The target is the BRCT domain of DNA ligase from Thermus thermophilus: KGGEALKGLTFVITGELSRPREEVKALLRRLGAKVTDSVSRKTSYLVVGENPGSKLEKARALGVPTLTEEELYRLLEARTGKKAEELV

The starting binder is a nanobody (VHH) of 121 residues: EVQLVESGGGLVQPGGSLRLSCAASGFTDEVLLMYWVRQAPGKGLEWVSEINAELGTTKYPDSVKGRFTISRDNAKNTLYLQMNSLRPEDTAVYYCAKRVLTSGGEVEDYRGQGTLVTVSS

In silico complex, binder last:
Amino acid sequence: KGGEALKGLTFVITGELSRPREEVKALLRRLGAKVTDSVSRKTSYLVVGENPGSKLEKARALGVPTLTEEELYRLLEARTGKKAEELV
Amino acid sequence: EVQLVESGGGLVQPGGSLRLSCAASGFTDEVLLMYWVRQAPGKGLEWVSEINAELGTTKYPDSVKGRFTISRDNAKNTLYLQMNSLRPEDTAVYYCAKRVLTSGGEVEDYRGQGTLVTVSS
Repeated sequence: KGGEALKGLTFVITGELSRPREEVKALLRRLGAKVTDSVSRKTSYLVVGENPGSKLEKARALGVPTLTEEELYRLLEARTGKKAEELV
Repeated sequence: EVQLVESGGGLVQPGGSLRLSCAASGFTDEVLLMYWVRQAPGKGLEWVSEINAELGTTKYPDSVKGRFTISRDNAKNTLYLQMNSLRPEDTAVYYCAKRVLTSGGEVEDYRGQGTLVTVSS
């Protein structure tokens, strides 16, 4: 469950997160997700940090759901059954 | 098959209220997002509300924040948009939509036929 909790999902990260971006990408990939650099119609979620830039507007135009960093961890907890502290 | 049917549109005076409904049927894939978009005459589509299917969190653009409320009734497979303090610039065709993740790993969007809201004195 934990290692495949995000299978099928594709994430893009924009803006500055409270944790290093590469740690967040590694976590998402460890849980089975794809992480790409560009928002497309195939993107499942855009994770939005501070100062997100043009990717946020592209996500809105394509109907891609956005998540704050806090919402991302709530999603991960829901899908894995584990607390965020246990995942990082 | 997959259907989204909007209802509740009509003519309303500025300052008035309307509640739009969207009945969904035929959806078997995992739903990621339920949302409303609108298209004013001569304009492109504008996102006006969304609700995250898993988290239940809602988001709105500044143009409608505080006036519009998205909600859902999962038992009835129905999405709602409560529109208060309507302004003439809210005049548009309103579409409900769902974004799903298919079993093949593809993201798909479905949109209804729309319901017209006219805000005019």

The site centers on the target's loop from Gly63 to Thr68. Around it lie a second loop from Arg41 to Ser44, the helical residue Arg60, and a helix carrying Glu71, Arg74, Leu75 and Arg79. The nanobody meets this largely basic surface with glutamates: Glu30 and Glu54 pair with target Arg79, Glu50 with target Arg60, and Glu106 with target Lys42.

Residues are numbered sequentially along each chain, not by an antibody scheme, and every mutation is in the binder. All structures and changes in binding are computed predictions, with nothing measured in the laboratory.

## Mutant 1: Asn52→Leu/Arg99→Phe

Asn52 in CDR2 only grazes target Tyr45 and Leu67. Arg99 in CDR3 hydrogen-bonds to the backbone of target Arg41 and Thr43 and rests on Val64 and Pro65. The double mutation slightly boosts predicted affinity and becomes the running best.

Leu52 now lies against target Leu67, Phe99 covers target Gly63 through Pro65, and binder Thr57 gains a hydrogen bond to target Glu71. Added nonpolar contact plausibly outweighs the lost hydrogen bonds, though neither mutation can be credited alone.

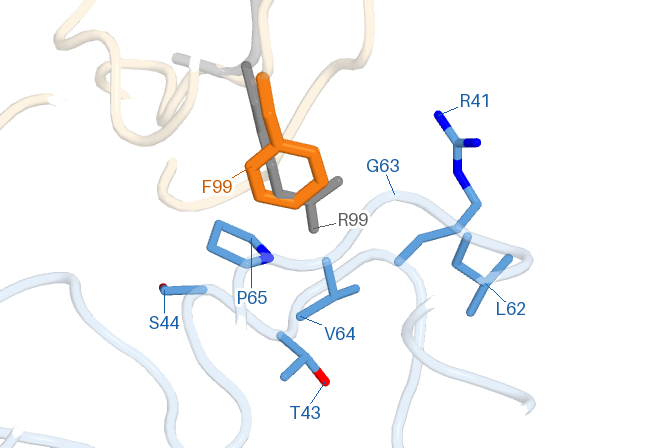
Arg99→Phe near target Arg41, Thr43 and Gly63 through Pro65, with the old side chain gray, the new one orange and target residues blue. These views use one predicted model apiece and draw its polar contacts as dashes; only those that persist from model to model count as bonds in the text.

## Mutant 2: Met34→Glu

Met34 in CDR1 has no lasting contact with the target. The variant is predicted to destabilize binding and is set aside.

Glu34 makes no lasting contact either, but binder Phe99 trades target Gly63 and Val64 for Ser44, while binder Tyr35 reaches Gly63. The effect appears indirect, passed through neighboring side chains.

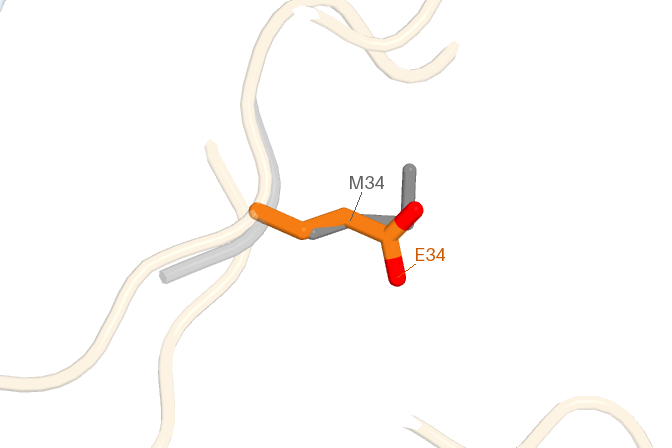
Met34→Glu, with no target residue near enough to draw.

## Mutant 3: Leu55→His/Phe99→Tyr

Leu55 in CDR2 nestles against target Glu71, Arg74 and Leu75, and Phe99 covers the target's central loop. Judged against the running best, the pair confers greatly diminished predicted binding and is dropped.

The binder can no longer be placed reliably. Both mutations bring polar groups into close-packed positions, where burial may be costly, but their effects cannot be separated.

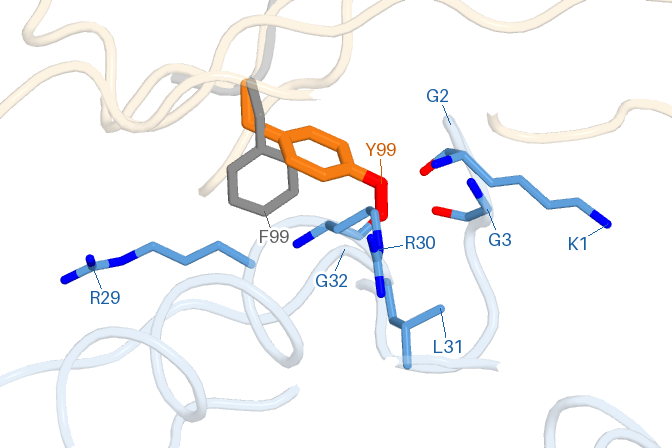
Phe99→Tyr, with the old binder overlaid on the new pose, near target Lys1 through Gly3 and Arg29 through Gly32.

## Mutant 4: Tyr35→His/Val107→Thr

Tyr35 in CDR1 brushes target Gly63. Val107 in CDR3 lies against target Arg41 and Lys42 and shares a backbone hydrogen bond with Arg41. For this pair, predicted binding is about steady, and the running best stands.

His35 has no lasting contact. Thr107 bonds to the backbone of target Arg41 and touches Lys42 and Ser44. Threonine's valine-like shape may let it fill the same space, while gains and losses elsewhere may cancel.

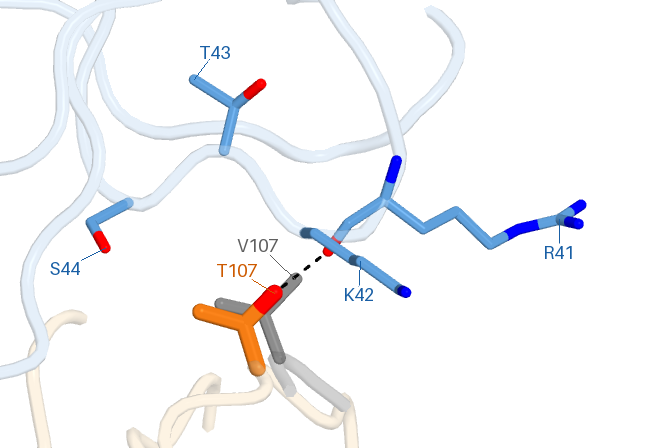
Val107→Thr beside target Arg41 through Ser44.

## Mutant 5: Lys59→Tyr/Gly105→Asp

Lys59 in CDR2 forms a salt bridge with target Glu71 and a hydrogen bond to the backbone of Thr66. Gly105 in CDR3 skims target Lys42. The double mutation severely compromises predicted affinity and is discarded.

No dependable binding geometry emerges. Tyrosine cannot replace lysine's charge, a likely cost, although giving position 105 a side chain may also strain CDR3.

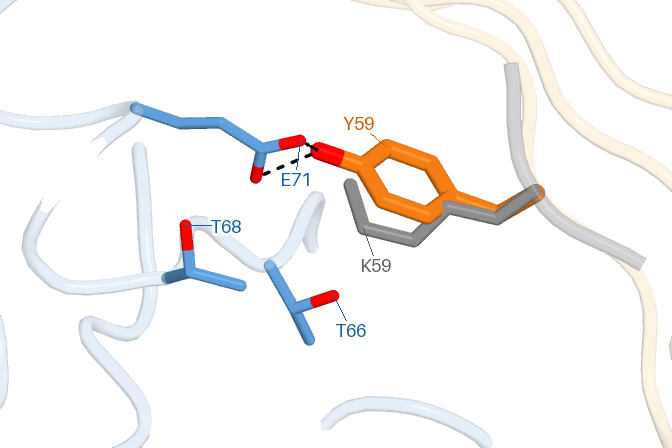
Lys59→Tyr beside target Thr66, Thr68 and Glu71.

## Mutant 6: Val100→Thr

Val100 in CDR3 makes no consistent target contact. The computed verdict is that this variant probably destabilizes binding, so valine stays.

Thr100 is likewise disengaged, and binder Val107 loses its packing against target Arg41. A small shift of CDR3 is possible, but the contacts explain little.

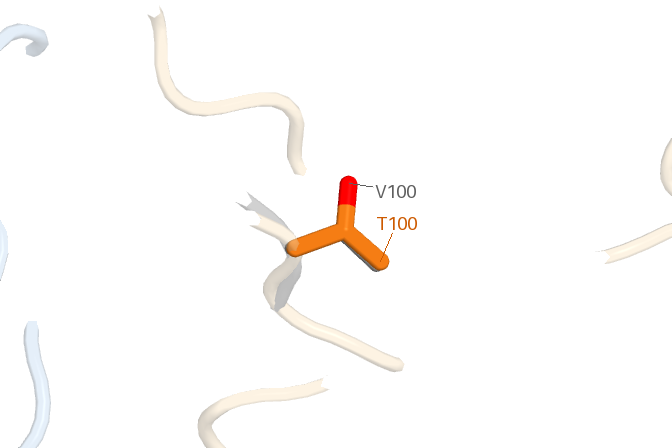
Val100→Thr, with no target residue within drawing range.

## Mutant 7: Leu32→Gln/Glu50→Ser

Leu32 in CDR1 rests on target Ser44, and Glu50 in CDR2 pairs with target Arg60. Against the running best, these mutations confer sharply diminished predicted binding and are not kept.

The binder's position becomes uncertain. Serine cannot form the salt bridge, and glutamine makes a nonpolar contact polar; either could account for the loss.

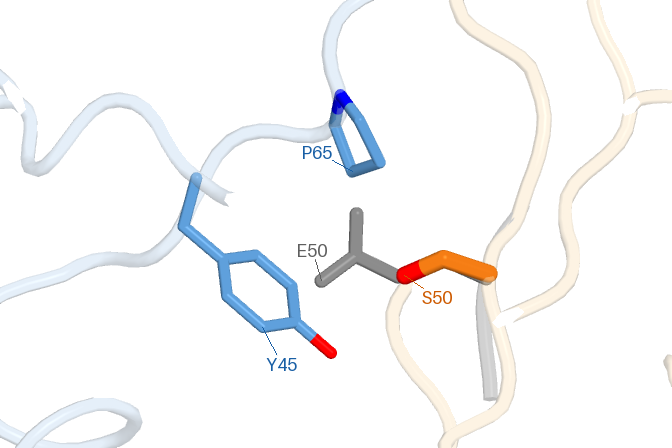
Glu50→Ser, with the old binder overlaid on the new pose, near target Tyr45 and Pro65.

## Mutant 8: Leu55→Tyr

Leu55 sits on the target helix among Glu71, Arg74 and Leu75. With tyrosine there, predicted binding is much lower, and leucine stays.

The complex has no well-defined arrangement. This single mutation shows that position 55 is sensitive in itself, perhaps because a large ring fits poorly among the helix side chains.

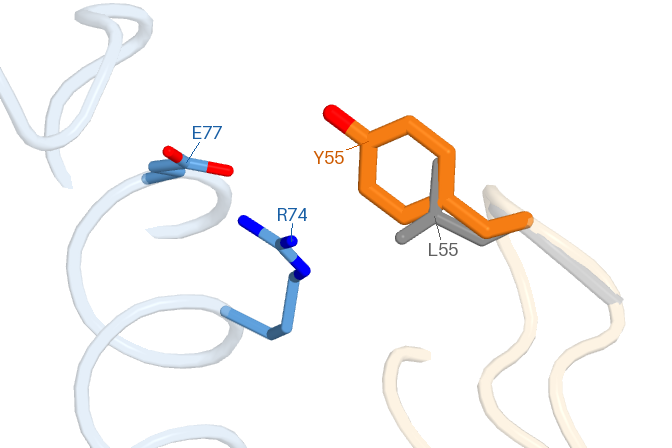
Leu55→Tyr, with the old binder overlaid on the new pose, near target Arg74 and Glu77.

## Mutant 9: Val107→Trp

Val107 touches target Arg41 and Lys42 and pairs its backbone with that of Arg41. The mutation greatly compromises predicted affinity and is rejected.

Trp107 hydrogen-bonds to the backbone of target Arg41 and Thr43 and reaches Leu62 and Val64, but leaves Lys42. Binder Leu32, Leu52 and Glu54 lose their packing against target Ser44, Leu67 and Arg79, respectively. The bulky indole seems to win local contacts by displacing the rest of the interface.

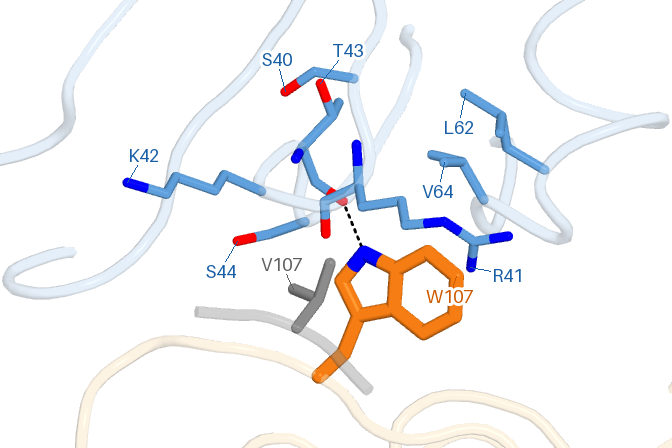
Val107→Trp among target Ser40 through Ser44, Leu62 and Val64.

## Mutant 10: Val31→Asp/Leu33→Asn

In CDR1, Val31 has no regular target partner, and Leu33 lies on target Pro65. This variant is predicted to stabilize binding and becomes the running best.

Asn33 keeps the proline contact and adds a hydrogen bond to the backbone of target Gly63. Binder Tyr35 settles on Gly63, and binder Glu50 gains hydrogen bonds to target Thr66. A short amide plausibly suits the loop's exposed backbone. Asp31 finds no partner but may complement the site's positive charge, so the credit belongs to the pair.

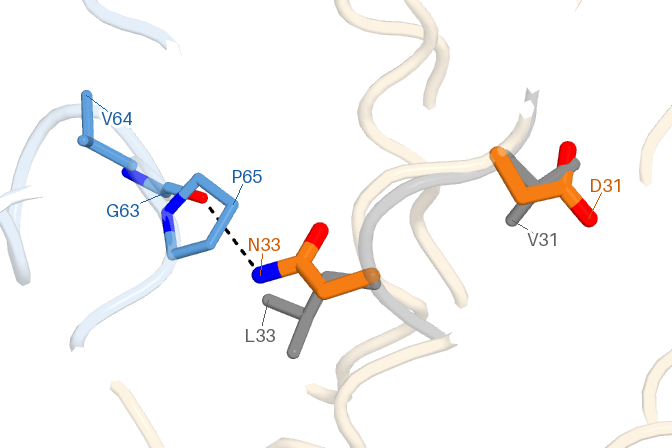
Val31→Asp/Leu33→Asn beside target Gly63, Val64 and Pro65.

## Mutant 11: Leu55→Met

Leu55 still contacts target Glu71, Arg74 and Leu75. Judged against the running best, methionine confers much weaker predicted binding and is not adopted.

Met55 keeps target Glu71 and Arg74 but misses Leu75. Neighboring binder Glu54 also loses Leu75, along with its salt bridge to target Arg79. Hydrophobicity alone appears insufficient; leucine's particular shape may seat this part of CDR2 on the helix.

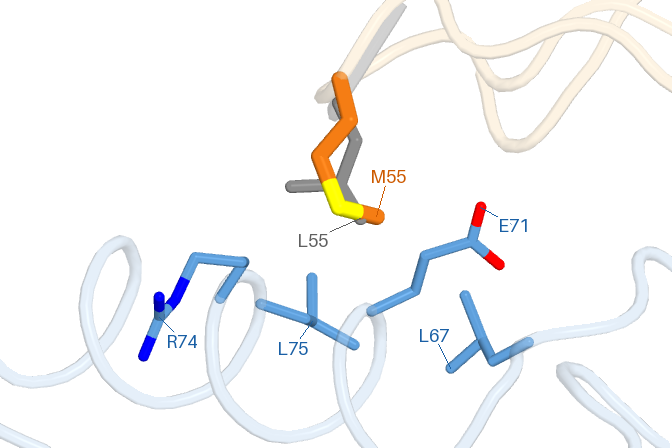
Leu55→Met beside target Leu67, Glu71, Arg74 and Leu75.

## Mutant 12: Leu32→Met

In the running best, Leu32 touches target Ser44 and Tyr45. For methionine, predicted binding is far lower, and leucine is retained.

No reliable placement remains to explain the loss. Such a large response to a conservative change suggests a close steric fit that a longer, more flexible chain cannot reproduce.

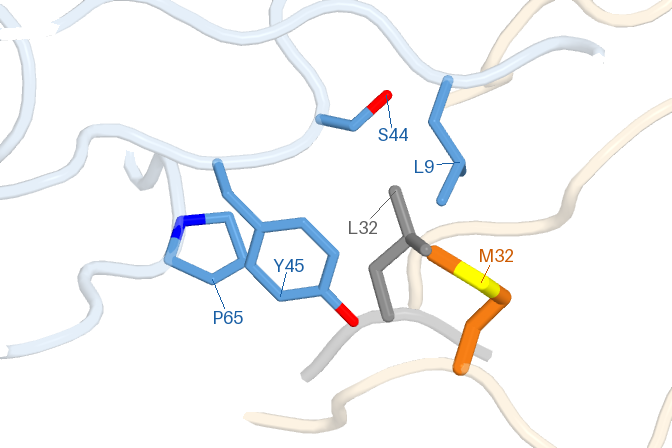
Leu32→Met among target Leu9, Ser44, Tyr45 and Pro65.

## Mutant 13: Tyr35→Leu/Leu55→Ile

Tyr35 lies on target Gly63, and Leu55 on target Glu71, Arg74 and Leu75. The double mutation severely compromises predicted affinity and is dropped.

The binding geometry is again uncertain. Position 35 loses a flat ring suited to lying over glycine, and position 55 has its branch moved toward the backbone. Either may spoil the fit.

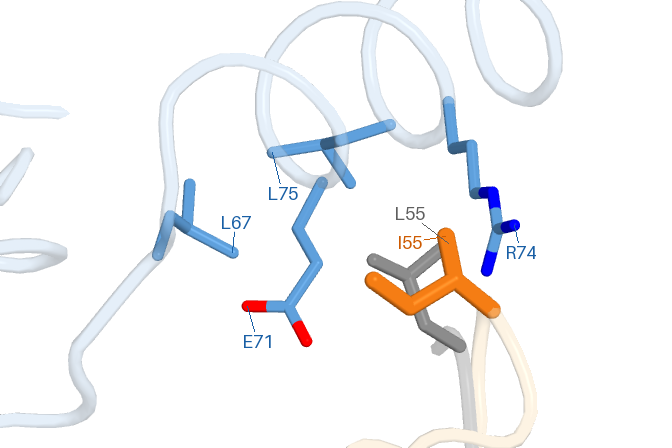
Leu55→Ile beside target Leu67, Glu71, Arg74 and Leu75.

## Mutant 14: Lys59→Thr

Lys59 links target Glu71 and the backbone of Thr66. The variant is computed to be strongly destabilizing for binding, so lysine stays.

The binder finds no convincing position. Threonine is short and uncharged, and this result, like the earlier pair containing Tyr59, suggests a need for lysine's reach and positive charge.

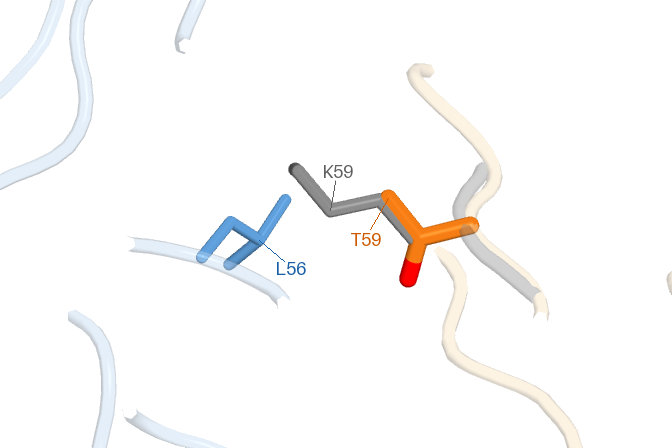
Lys59→Thr, with the old binder overlaid on the new pose, near target Leu56.

## Mutant 15: Leu32→Val/Leu52→Val

Leu32 contacts target Ser44 and Tyr45, while Leu52 now rests on target Pro65. Relative to the running best, the valines confer greatly diminished predicted binding and are discarded.

The modelled complex is too uncertain to yield contacts. Valine is shorter than leucine and may fail to reach the target at either position or both.

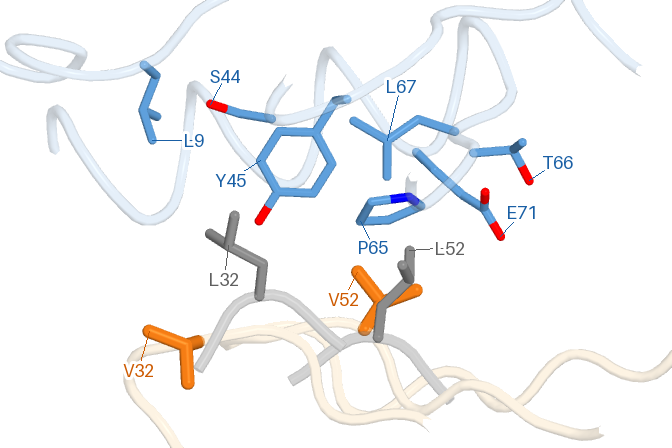
Leu32→Val/Leu52→Val near target Ser44, Tyr45, Pro65 and Leu67.

## Mutant 16: Met34→Glu

Met34 still lacks a lasting target contact, but its loop now carries Asp31 and Asn33. For glutamate in this setting, predicted binding is slightly higher, and the mutant becomes the running best.

Glu34 gains no partner, and binder Leu32 loses target Tyr45, so the contacts do not explain the improvement. The same mutation is unfavorable in mutant 2, which suggests that its effect depends on the surrounding CDR1 sequence.

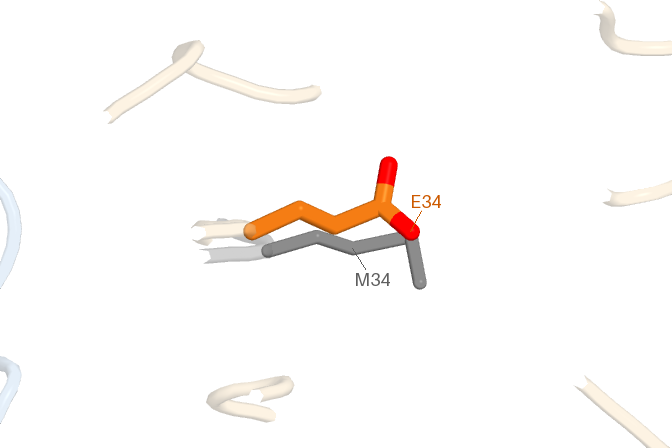
Met34→Glu, with no target residue close enough to show.

## Mutant 17: Asn33→Tyr/Leu55→Ile

Asn33 bonds to the backbone of target Gly63 and touches Pro65; Leu55 now lies against target Glu71 and Arg74. The double mutation greatly compromises predicted affinity and is set aside.

Ile55 keeps leucine's partners, and Tyr33 keeps the proline but loses the hydrogen bond. Binder Leu32 leaves target Ser44, binder Tyr35 leaves target Gly63, and binder Glu50 loses a hydrogen bond to target Thr66. The ring may crowd CDR1, though isoleucine could also contribute.

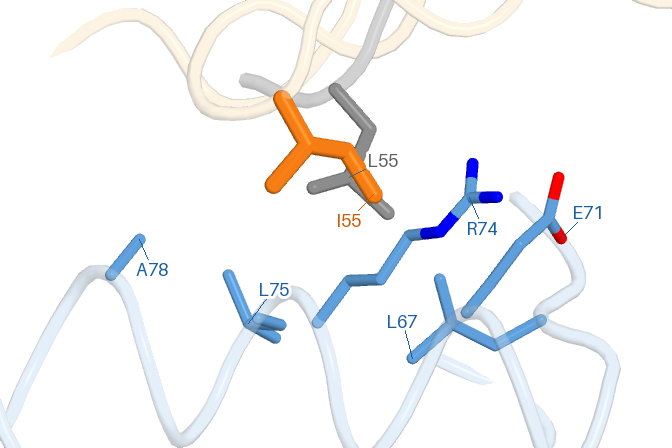
Leu55→Ile among target Leu67, Glu71, Arg74, Leu75 and Ala78.

## Mutant 18: Asn33→Tyr/Glu106→Asp

Asn33 engages target Gly63 and Pro65, and Glu106 in CDR3 pairs with target Lys42. For this pair, predicted binding is far lower, and the running best stands.

Asp106 preserves the salt bridge. Tyr33 again lacks the backbone hydrogen bond, and binder Leu32, Tyr35 and Glu50 suffer the same losses as in mutant 17. The repetition points toward tyrosine, although no mutant tests it alone.

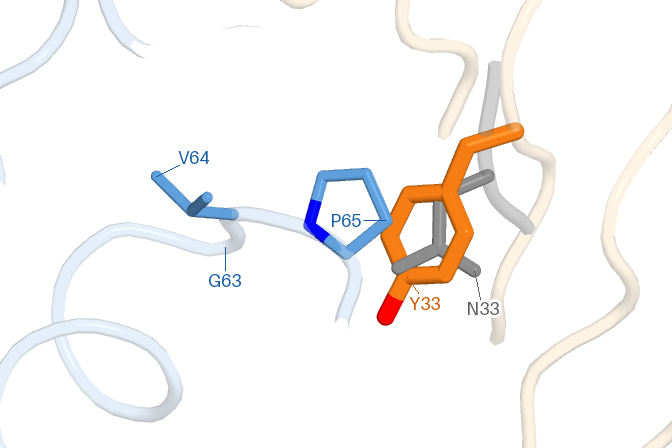
Asn33→Tyr beside target Gly63, Val64 and Pro65.

## The final design and what the target wants

The best design overall is mutant 16, which carries Val31→Asp/Leu33→Asn/Met34→Glu/Asn52→Leu/Arg99→Phe. Its interface is modelled with confidence, and its predicted binding is far better than that of the starting nanobody.

Its sequence is: EVQLVESGGGLVQPGGSLRLSCAASGFTDEDLNEYWVRQAPGKGLEWVSEILAELGTTKYPDSVKGRFTISRDNAKNTLYLQMNSLRPEDTAVYYCAKFVLTSGGEVEDYRGQGTLVTVSS

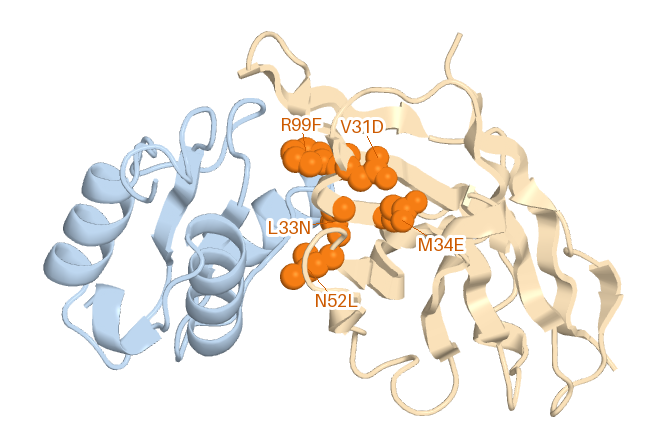
The final complex, with the target pale blue, the binder pale orange and side chains that differ from the start as orange spheres.

The predictions favor a binder that covers the target's Gly63 to Pro65 stretch with nonpolar and aromatic side chains, here Leu52, Phe99 and Tyr35, and offers its backbone a small hydrogen-bonding partner, Asn33. Around this center they favor matched charges: binder Glu30 and Glu54 for target Arg79, Glu50 for target Arg60, Glu106 for target Lys42, and Lys59, supported by a hydrogen bond from Thr57, for target Glu71. Of these charged residues, only Lys59 is tested alone.

The predictions also favor leucine specifically at binder positions 32 and 55, where even methionine is costly, and a compact side chain at 107. They argue against large rings at 55, 107 and probably 33, and against removing the long, positive side chain at 59. Positions without a target partner, such as 34, can still shift predicted binding and are best judged together with their neighbors.